A cysteine with leucines close by lies in the middle of a helical face on this target, a CARD domain-containing protein from Obtectomera. All structures here are computed, and each outcome is a predicted change in binding rather than a measurement.

Target sequence: MAMTVDVCACLSQHKSTLLRELCDTNVLDVLVKKGLFSVNDLEVITSASGNEKCNYFIEVVSKQSGVKLQELCAVLNNECPKLAKELMNDRRKYVINGK

The starting design, a 92-residue minibinder and the first lead: SSLAEMELKLMLLGLMLMIMQAIKQGVKVKSVSVRVGRDKNGNLVLNFEIEFEDGEVLVNSMELSVSKKEARKMAKEAKKDLEEFVKSVSSN

Co-folded model of the target and the binder:
Amino acid sequence: MAMTVDVCACLSQHKSTLLRELCDTNVLDVLVKKGLFSVNDLEVITSASGNEKCNYFIEVVSKQSGVKLQELCAVLNNECPKLAKELMNDRRKYVINGK
Amino acid sequence: SSLAEMELKLMLLGLMLMIMQAIKQGVKVKSVSVRVGRDKNGNLVLNFEIEFEDGEVLVNSMELSVSKKEARKMAKEAKKDLEEFVKSVSSN
């Protein structure tokens, strides 16, 4: 049986952790330095509160090219350890057919 | 611009994060497949399959609200992006 995974739901299930990582780490600054986010993106996300902060972040992510998604993935994996840990724990939810 | 393109980018990021985590655990990707299909309600879907060398298969689908022609274009581009990502993270 194949399991269907909604990518938005995957990040949305971890919004509280994403919010804490956005507040507690340098991830946004690193994303701006690497050209993945603009200074305006940083200003909008920083000024937003609660779920709006996470929603704006997700929206900017959704606009990235495939090459930039690769770089963004590397940044998230390095700068957002709690989020990366939670996604690692969720990896098994997407493995199917008894292997 | 389109909702389908936005959903595709989020799907790709989620898959890339999961692939990255698997590779960090020493598991390598064997193959990538992205296909256009239909669900039980007749909706166009994009079906993702990531096979790992330890025998695990990551399967994912996203519903599409675009033409079949556009869906095939999206599938080709998504497969290319995932394959380039796998090559990037596997080449050290």

That cysteine is target C73. The binder lays its first helix across it, surrounding it with L13, M16, L17 and M20, joined by F85 from the second helix. At one end of the site, binder M6 and K9 meet target S62; at the other, binder E56 forms a salt bridge with target R91. All mutations are in the binder.

## Trial 1

Would M6→E, L17→M and M18→I together be expected to weaken binding?

Result: No, better binding is predicted, and this becomes the current lead. In the first helix, M17 keeps the leucine's contacts with target C73, L76 and L87 and adds N77, L83 and A84. I18 settles against target L87 and R91, while E6 stays beside target S62. Methionine's flexible reach and isoleucine's compact bulk plausibly fill the surface better, though their contributions cannot be separated.

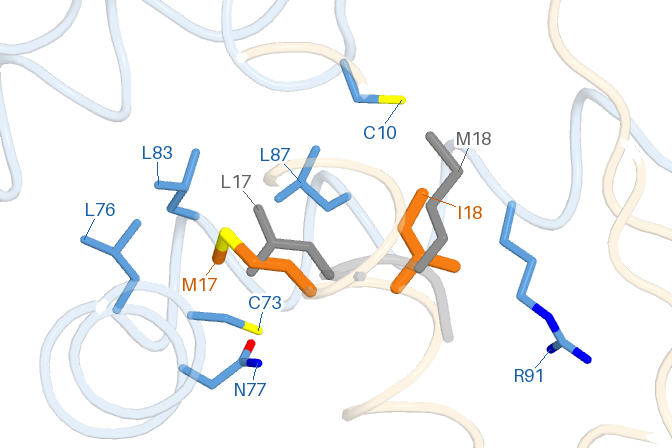
L17→M and M18→I near target C73, L76, L87 and R91, with old side chains gray, new ones orange and target residues blue. Only one of the repeated predictions is pictured each time, with dashes for its possible hydrogen bonds; the discussion ignores those that don't recur across predictions.

## Trial 2

How would you rate E84→R, in the second helix?

Result: Neutral, most likely, so the lead stays. The glutamate only grazes target Q70, and the arginine finds no lasting partner, although binder S88 gains a hydrogen bond to Q70. Charge seems to matter little at this edge.

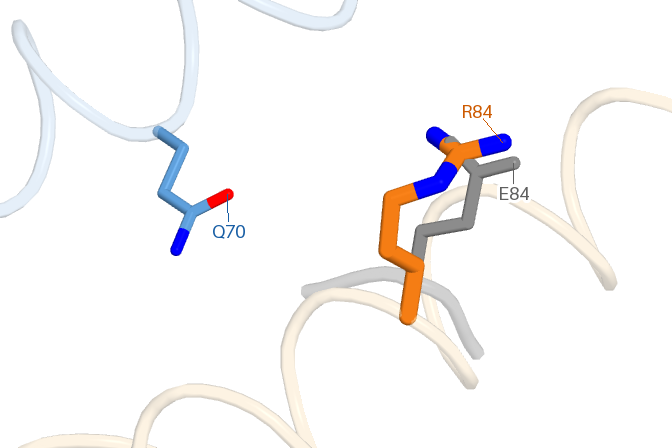
E84→R beside target Q70.

## Trial 3

True or false: combining L10→F, M17→N and F85→E is predicted to loosen binding?

Result: True, by a large predicted margin, and the variant is dropped. It cannot be placed reliably on the target. In the lead, L10 touches target L11 and I58, M17 covers the patch around target L76, and F85 rests on target Q70 and C73. Making two of these hydrophobic residues polar probably costs burial.

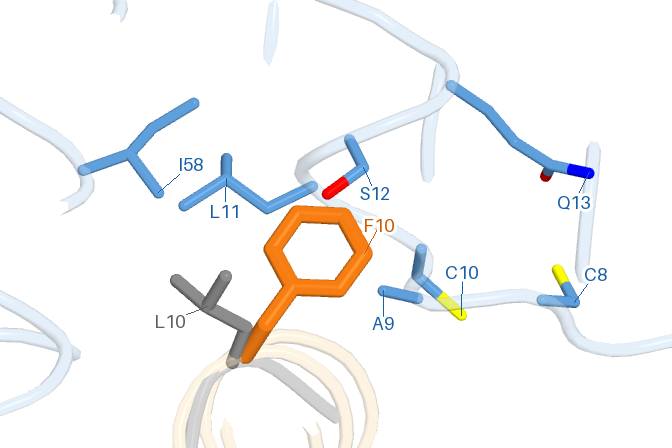
L10→F, laid onto the earlier pose, near target L11 and I58.

## Trial 4

Are L13→F, M17→N, G55→Y and S61→W expected to weaken binding?

Result: Yes, much weaker binding is predicted, with no dependable pose, and the lead stands. G55 and S61, on the third strand, are marginal contacts. L13 and M17 both lie against target C73 and L76, making the larger ring and the polar amide there the likelier culprits.

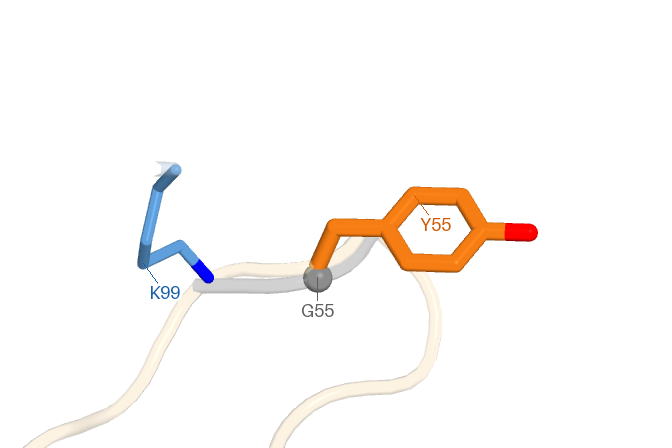
G55→Y, laid onto the earlier pose, near target K99.

## Trial 5

How does K9→N, early in the first helix, rate?

Result: Strongly beneficial, by prediction, and it becomes the current lead. The lysine touches target S62 and L69 and hydrogen-bonds to the backbone of target Q64. Asparagine gives up L69 but bonds to the backbones of both S62 and Q64, and binder L10 now reaches S62 too. A short amide appears well suited to the backbone exposed where a target helix ends.

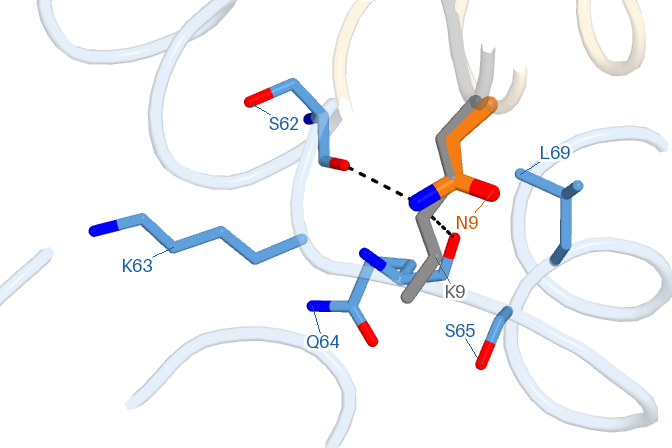
K9→N beside target S62, Q64 and L69.

## Trial 6

True or false: M20→R, K24→Q and D81→E together reduce predicted binding?

Result: True; predicted binding falls sharply, the pose is uncertain, and none is kept. K24 and D81 hardly engage the target, whereas M20 covers target C73, A74 and N77. Putting a charge on that largely nonpolar patch is the most plausible cause.

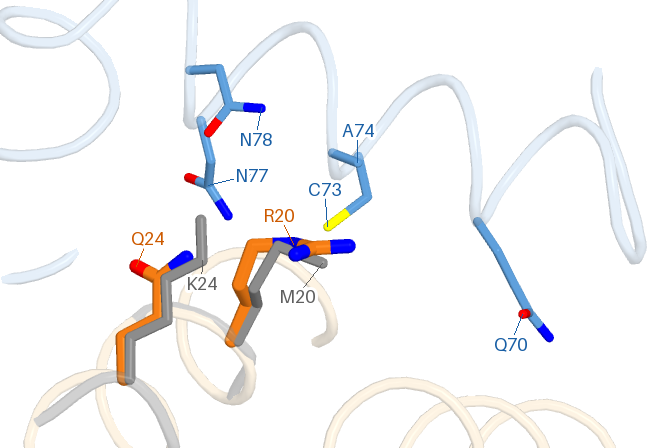
M20→R and K24→Q, laid onto the earlier pose, near target C73, A74 and N77.

## Trial 7

Would poorer binding be expected from L10→M, M11→Y, M17→W and N60→I?

Result: Yes, far poorer binding is predicted, and the lead is retained. The modelled binder sits differently. Residue 10 leaves target I58 and S62 for the area around C73 and N77, while W17 exchanges target L76, N77 and A84 for V7, C10 and L69. Y11 and I60 both meet target Q70. The added bulk may not fit the original arrangement.

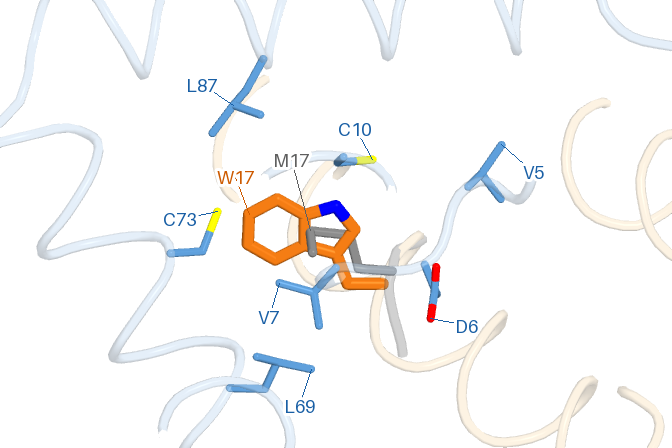
M17→W, with the old binder laid onto the new pose, near target V7, C10, C73 and L87.

## Trial 8

How would you rate E6→Y, V57→F and L58→I together?

Result: Probably neutral, leaving the lead in place. Y6 adds target K63 to its S62 contact, and I58 touches target R91 as the leucine did. F57 lies along target R92 to Y94, making a backbone hydrogen bond with R92. Binder Q21, however, loses its hydrogen bonds to target N77 and A84, so gains and losses may cancel.

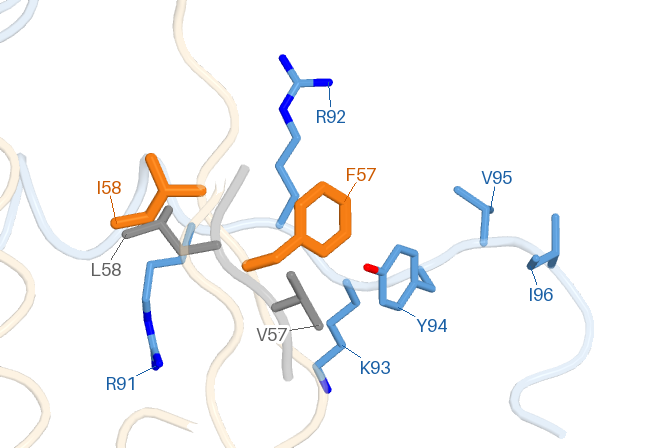
V57→F and L58→I along target R91 to I96.

## Trial 9

True or false: the N9→Y variant is predicted to bind less tightly than the current lead?

Result: True, far less tightly in the prediction, so N9 stays. Tyrosine still touches target S62 but loses the hydrogen bonds to the S62 and Q64 backbone. Binder L13 also parts from target L69, and M20 from target N77. The ring probably disturbs the seating of the helix as well as removing the bonds.

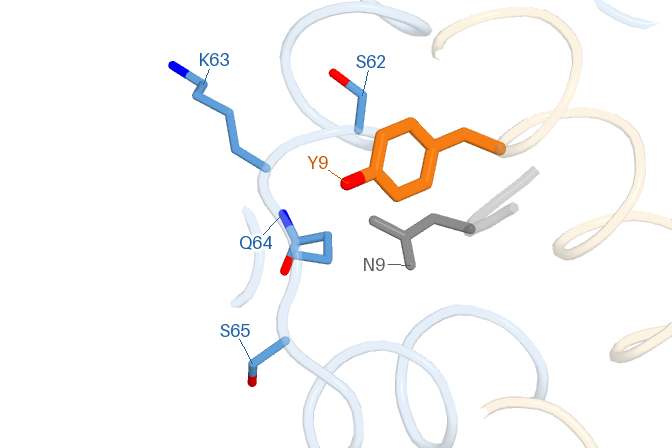
N9→Y beside target S62 to S65.

## Trial 10

Would S1→A, E5→R and L10→F be expected to impair binding?

Result: Yes, a severe loss is predicted, and they are discarded. Positions 1 and 5 have no stable contact before or after. F10 keeps target I58 but trades C10, V61 and S62 for L11, S12 and L18, and the binder shifts. The ring is the leading suspect, perhaps too large for the leucine's place.

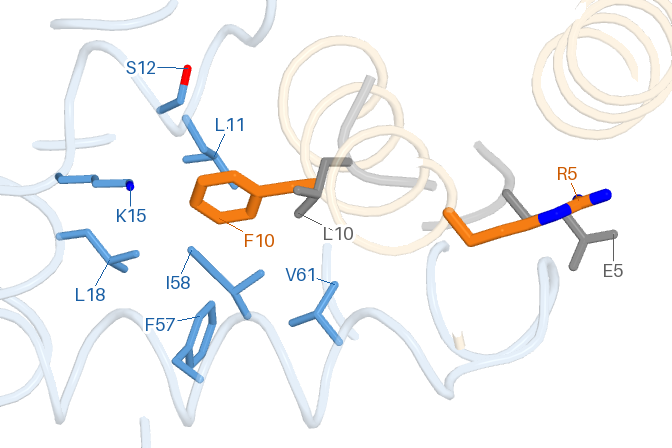
L10→F and E5→R, with target L11, S12, L18 and I58.

## Trial 11

How do N9→L, E56→D and N60→I rate as a set?

Result: Neutral, most likely, and the lead is unchanged. L9 swaps its hydrogen bonds for contact with target I58 and S62. D56 loses the salt bridge to target R91 and touches V95. I60 gives up a hydrogen bond to target V7 and meets Y94. The binder shifts, and new nonpolar contacts may offset the lost polar ones.

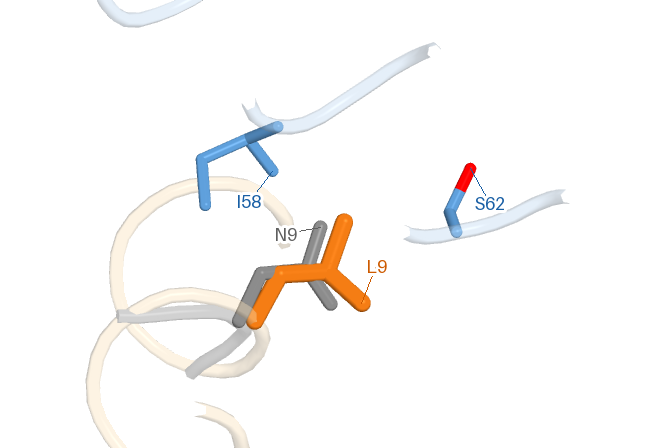
N9→L, with the old binder laid onto the new pose, beside target I58 and S62.

## Trial 12

True or false: M17→L, I18→M and F85→Y together weaken predicted binding?

Result: True; a large loss is predicted, with no trustworthy pose, and the lead holds. This reverses two mutations from trial 1, at residues that between them span target C73 to R91, and adds a hydroxyl to the ring beside target Q70 and C73. Precise shape may matter here, though which mutation does the harm is unresolved.

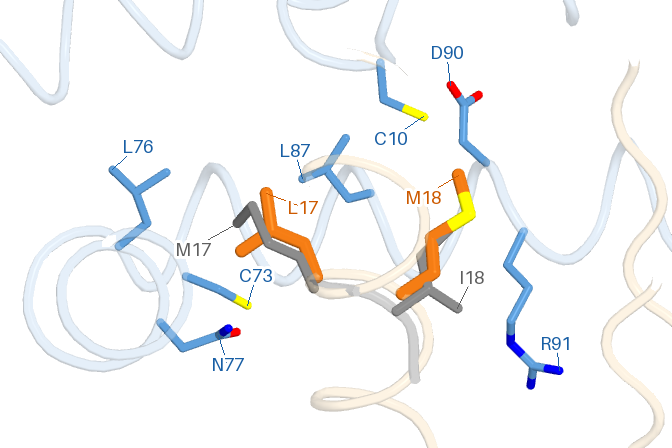
M17→L and I18→M near target C73, L76, L87 and R91.

## Trial 13

Would weaker binding be predicted with E6→S, N9→I and L58→A?

Result: No, comparable binding is expected, and the lead remains. The binder shifts, and A58 nearly loses target R91. I9 touches target S62 without hydrogen bonding, but S6 now bonds to the S62 backbone, possibly taking over part of the asparagine's role.

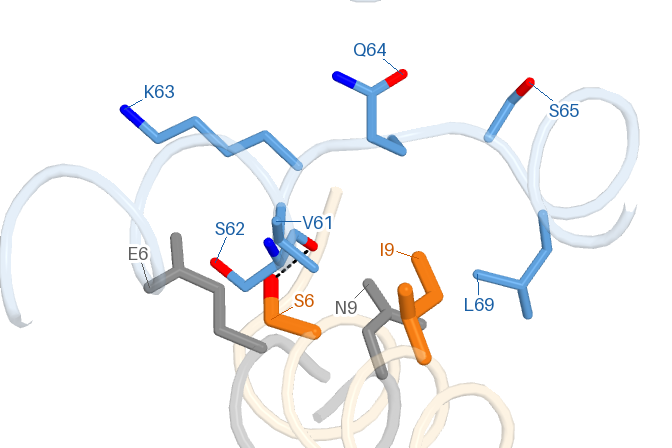
N9→I and E6→S near target S62, K63 and Q64.

## Trial 14

How would you rate E6→L, I18→V, K24→E and Q25→K, all in the first helix?

Result: Very harmful, most likely, so none is carried forward. No convincing complex emerges. In the lead, E6 touches target S62, K24 and Q25 contribute little contact, and I18 fits against target L87, M88 and R91. Valine may underfill that space, but the contacts do not settle the cause.

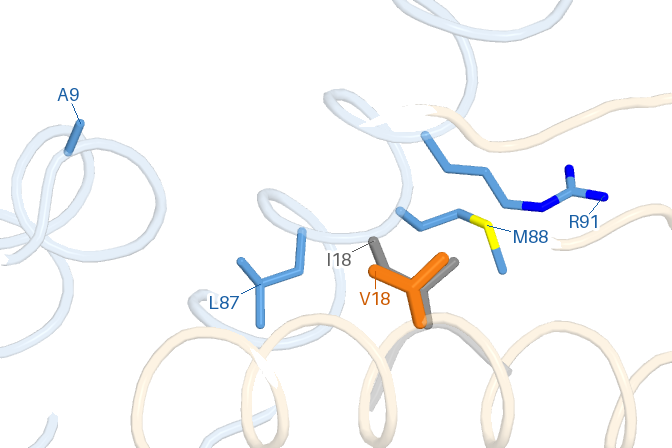
I18→V near target L87, M88 and R91.

## Trial 15

True or false: L13→F alone lowers predicted affinity?

Result: True, predicted affinity is lower, and L13 is retained. Phenylalanine keeps the leucine's contacts with target L11, L69, L72, C73 and L76 and adds V61. Further along the helix, though, M17 loses target N77 and Q21 loses its bond to the target A84 backbone. A larger residue in this pocket seems to unseat others.

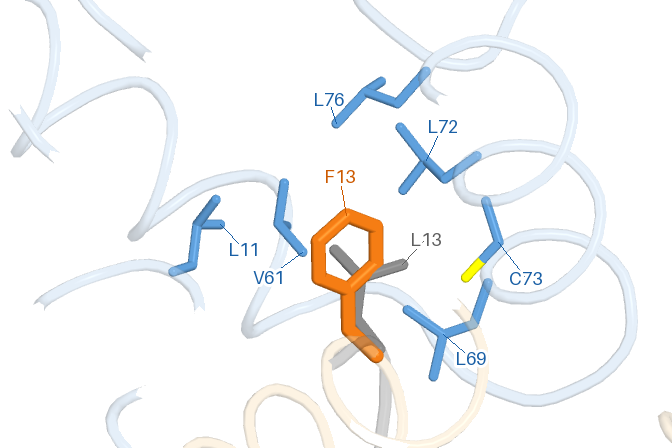
L13→F among target V61, L69, L72, C73 and L76.

## Trial 16

Are E6→D, F52→K and N60→E expected to leave binding poorer?

Result: Yes, much poorer by prediction, with no reliable placement, and the lead stands. In the lead, E6 touches target S62, F52 brushes target R91, and N60 hydrogen-bonds to the target V7 backbone. Lysine near R91 could be repelled, and losing the strand's phenylalanine could unsettle the binder's fold, but both are conjecture.

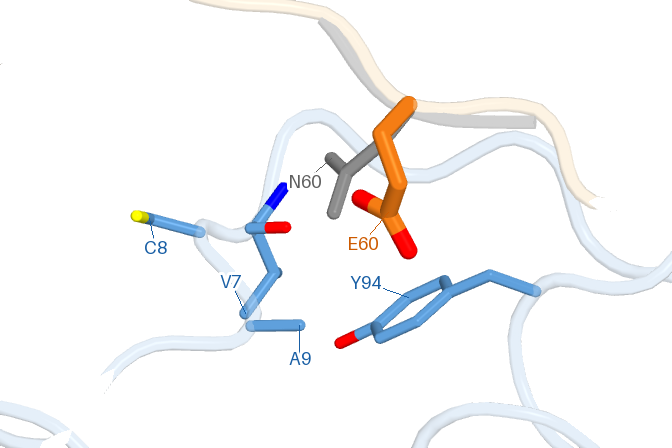
N60→E, laid onto the earlier pose, near target V7 and Y94.

## Trial 17

How do E6→M, M17→L, V59→I and N60→D rate together?

Result: Strongly harmful, most likely, and they are set aside. M6 and I59 change little locally, while D60 loses the bond to target V7. L17 keeps target C73, L76 and L87 but loses A84 and N77, including its backbone hydrogen bond, and the binder shifts. This again suggests that methionine's reach matters.

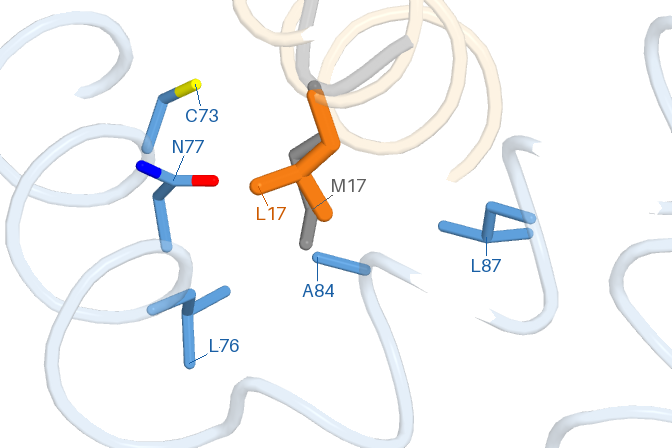
M17→L near target C73, L76, N77, A84 and L87.

## Trial 18

True or false: I18→Y, M20→F, Q21→I and E56→Q together are expected to loosen binding?

Result: True; the variant is predicted to bind less tightly and is not kept. In a shifted pose, Y18 loses target L87 and R91, and F20 loses target C73 and A74. I21 cannot make the glutamine's hydrogen bonds to target N77 and A84, and Q56 lacks the charge to pair with target R91. Any of these could contribute.

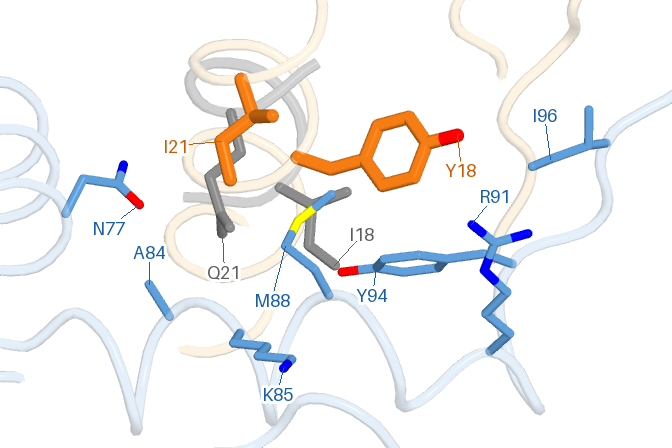
Q21→I and I18→Y near target N77, A84, M88 and R91.

## Trial 19

Would weaker binding be expected from A22→L, D54→R, S61→R and E84→D?

Result: No, better binding is predicted, and this becomes the current lead. L22 reaches target M88, which alanine did not, extending the first helix's hydrophobic face. R61 has no lasting contact, D84 only skims target Q70, and R54 brings a like charge near target R91. The leucine is the most plausible source of the gain, although it is not tested alone.

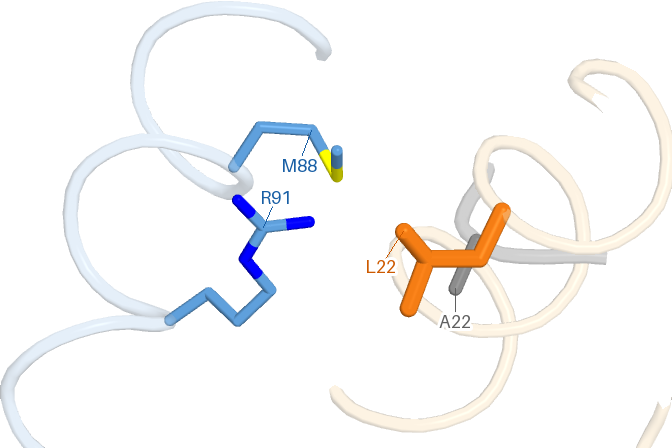
A22→L near target M88 and R91.

## What the target wants

The best design overall combines trials 1, 5 and 19 and is predicted to bind far better than the start.

Final sequence: SSLAEEELNLMLLGLMMIIMQLIKQGVKVKSVSVRVGRDKNGNLVLNFEIEFERGEVLVNRMELSVSKKEARKMAKEAKKDLEDFVKSVSSN

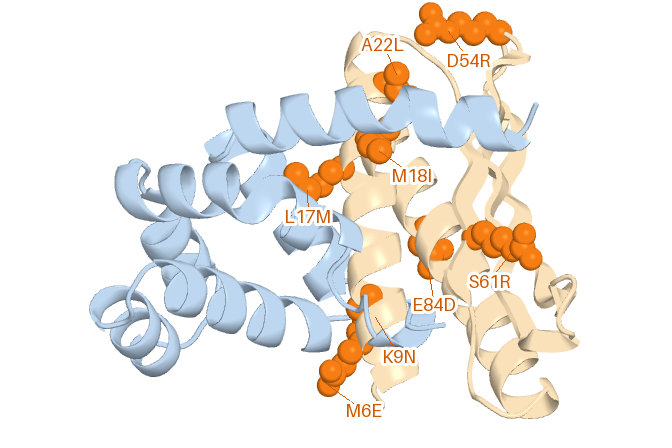
The final complex, with the target pale blue, the binder pale orange and side chains that differ from the start as orange spheres.

The predictions favor a helix with closely fitted, nonaromatic hydrophobic side chains. Binder L10 meets target I58 and V61, L13 fills the pocket at target L69, L72 and L76, and M16, M17 and M20 surround target C73, with F85 alongside. Methionine appears to suit position 17 by reaching target N77 and A84, while I18 and L22 cover the target's L87 and M88 patch.

Polar contacts are favored around that core. The clearest is asparagine at binder position 9, bonding to the backbone of target S62 and Q64, although leucine and isoleucine are tolerated there alongside other mutations. Binder Q21 bonds to target N77 and A84, and E6 and E56 pair with target K63 and R91, but each of these interactions is absent from some variant with comparable predicted binding.

The predictions argue most directly against tyrosine at binder position 9 and phenylalanine at 13. On evidence from combined mutations only, they also disfavor a ring at 10, replacing M17 or I18, and charge at 20 or 85.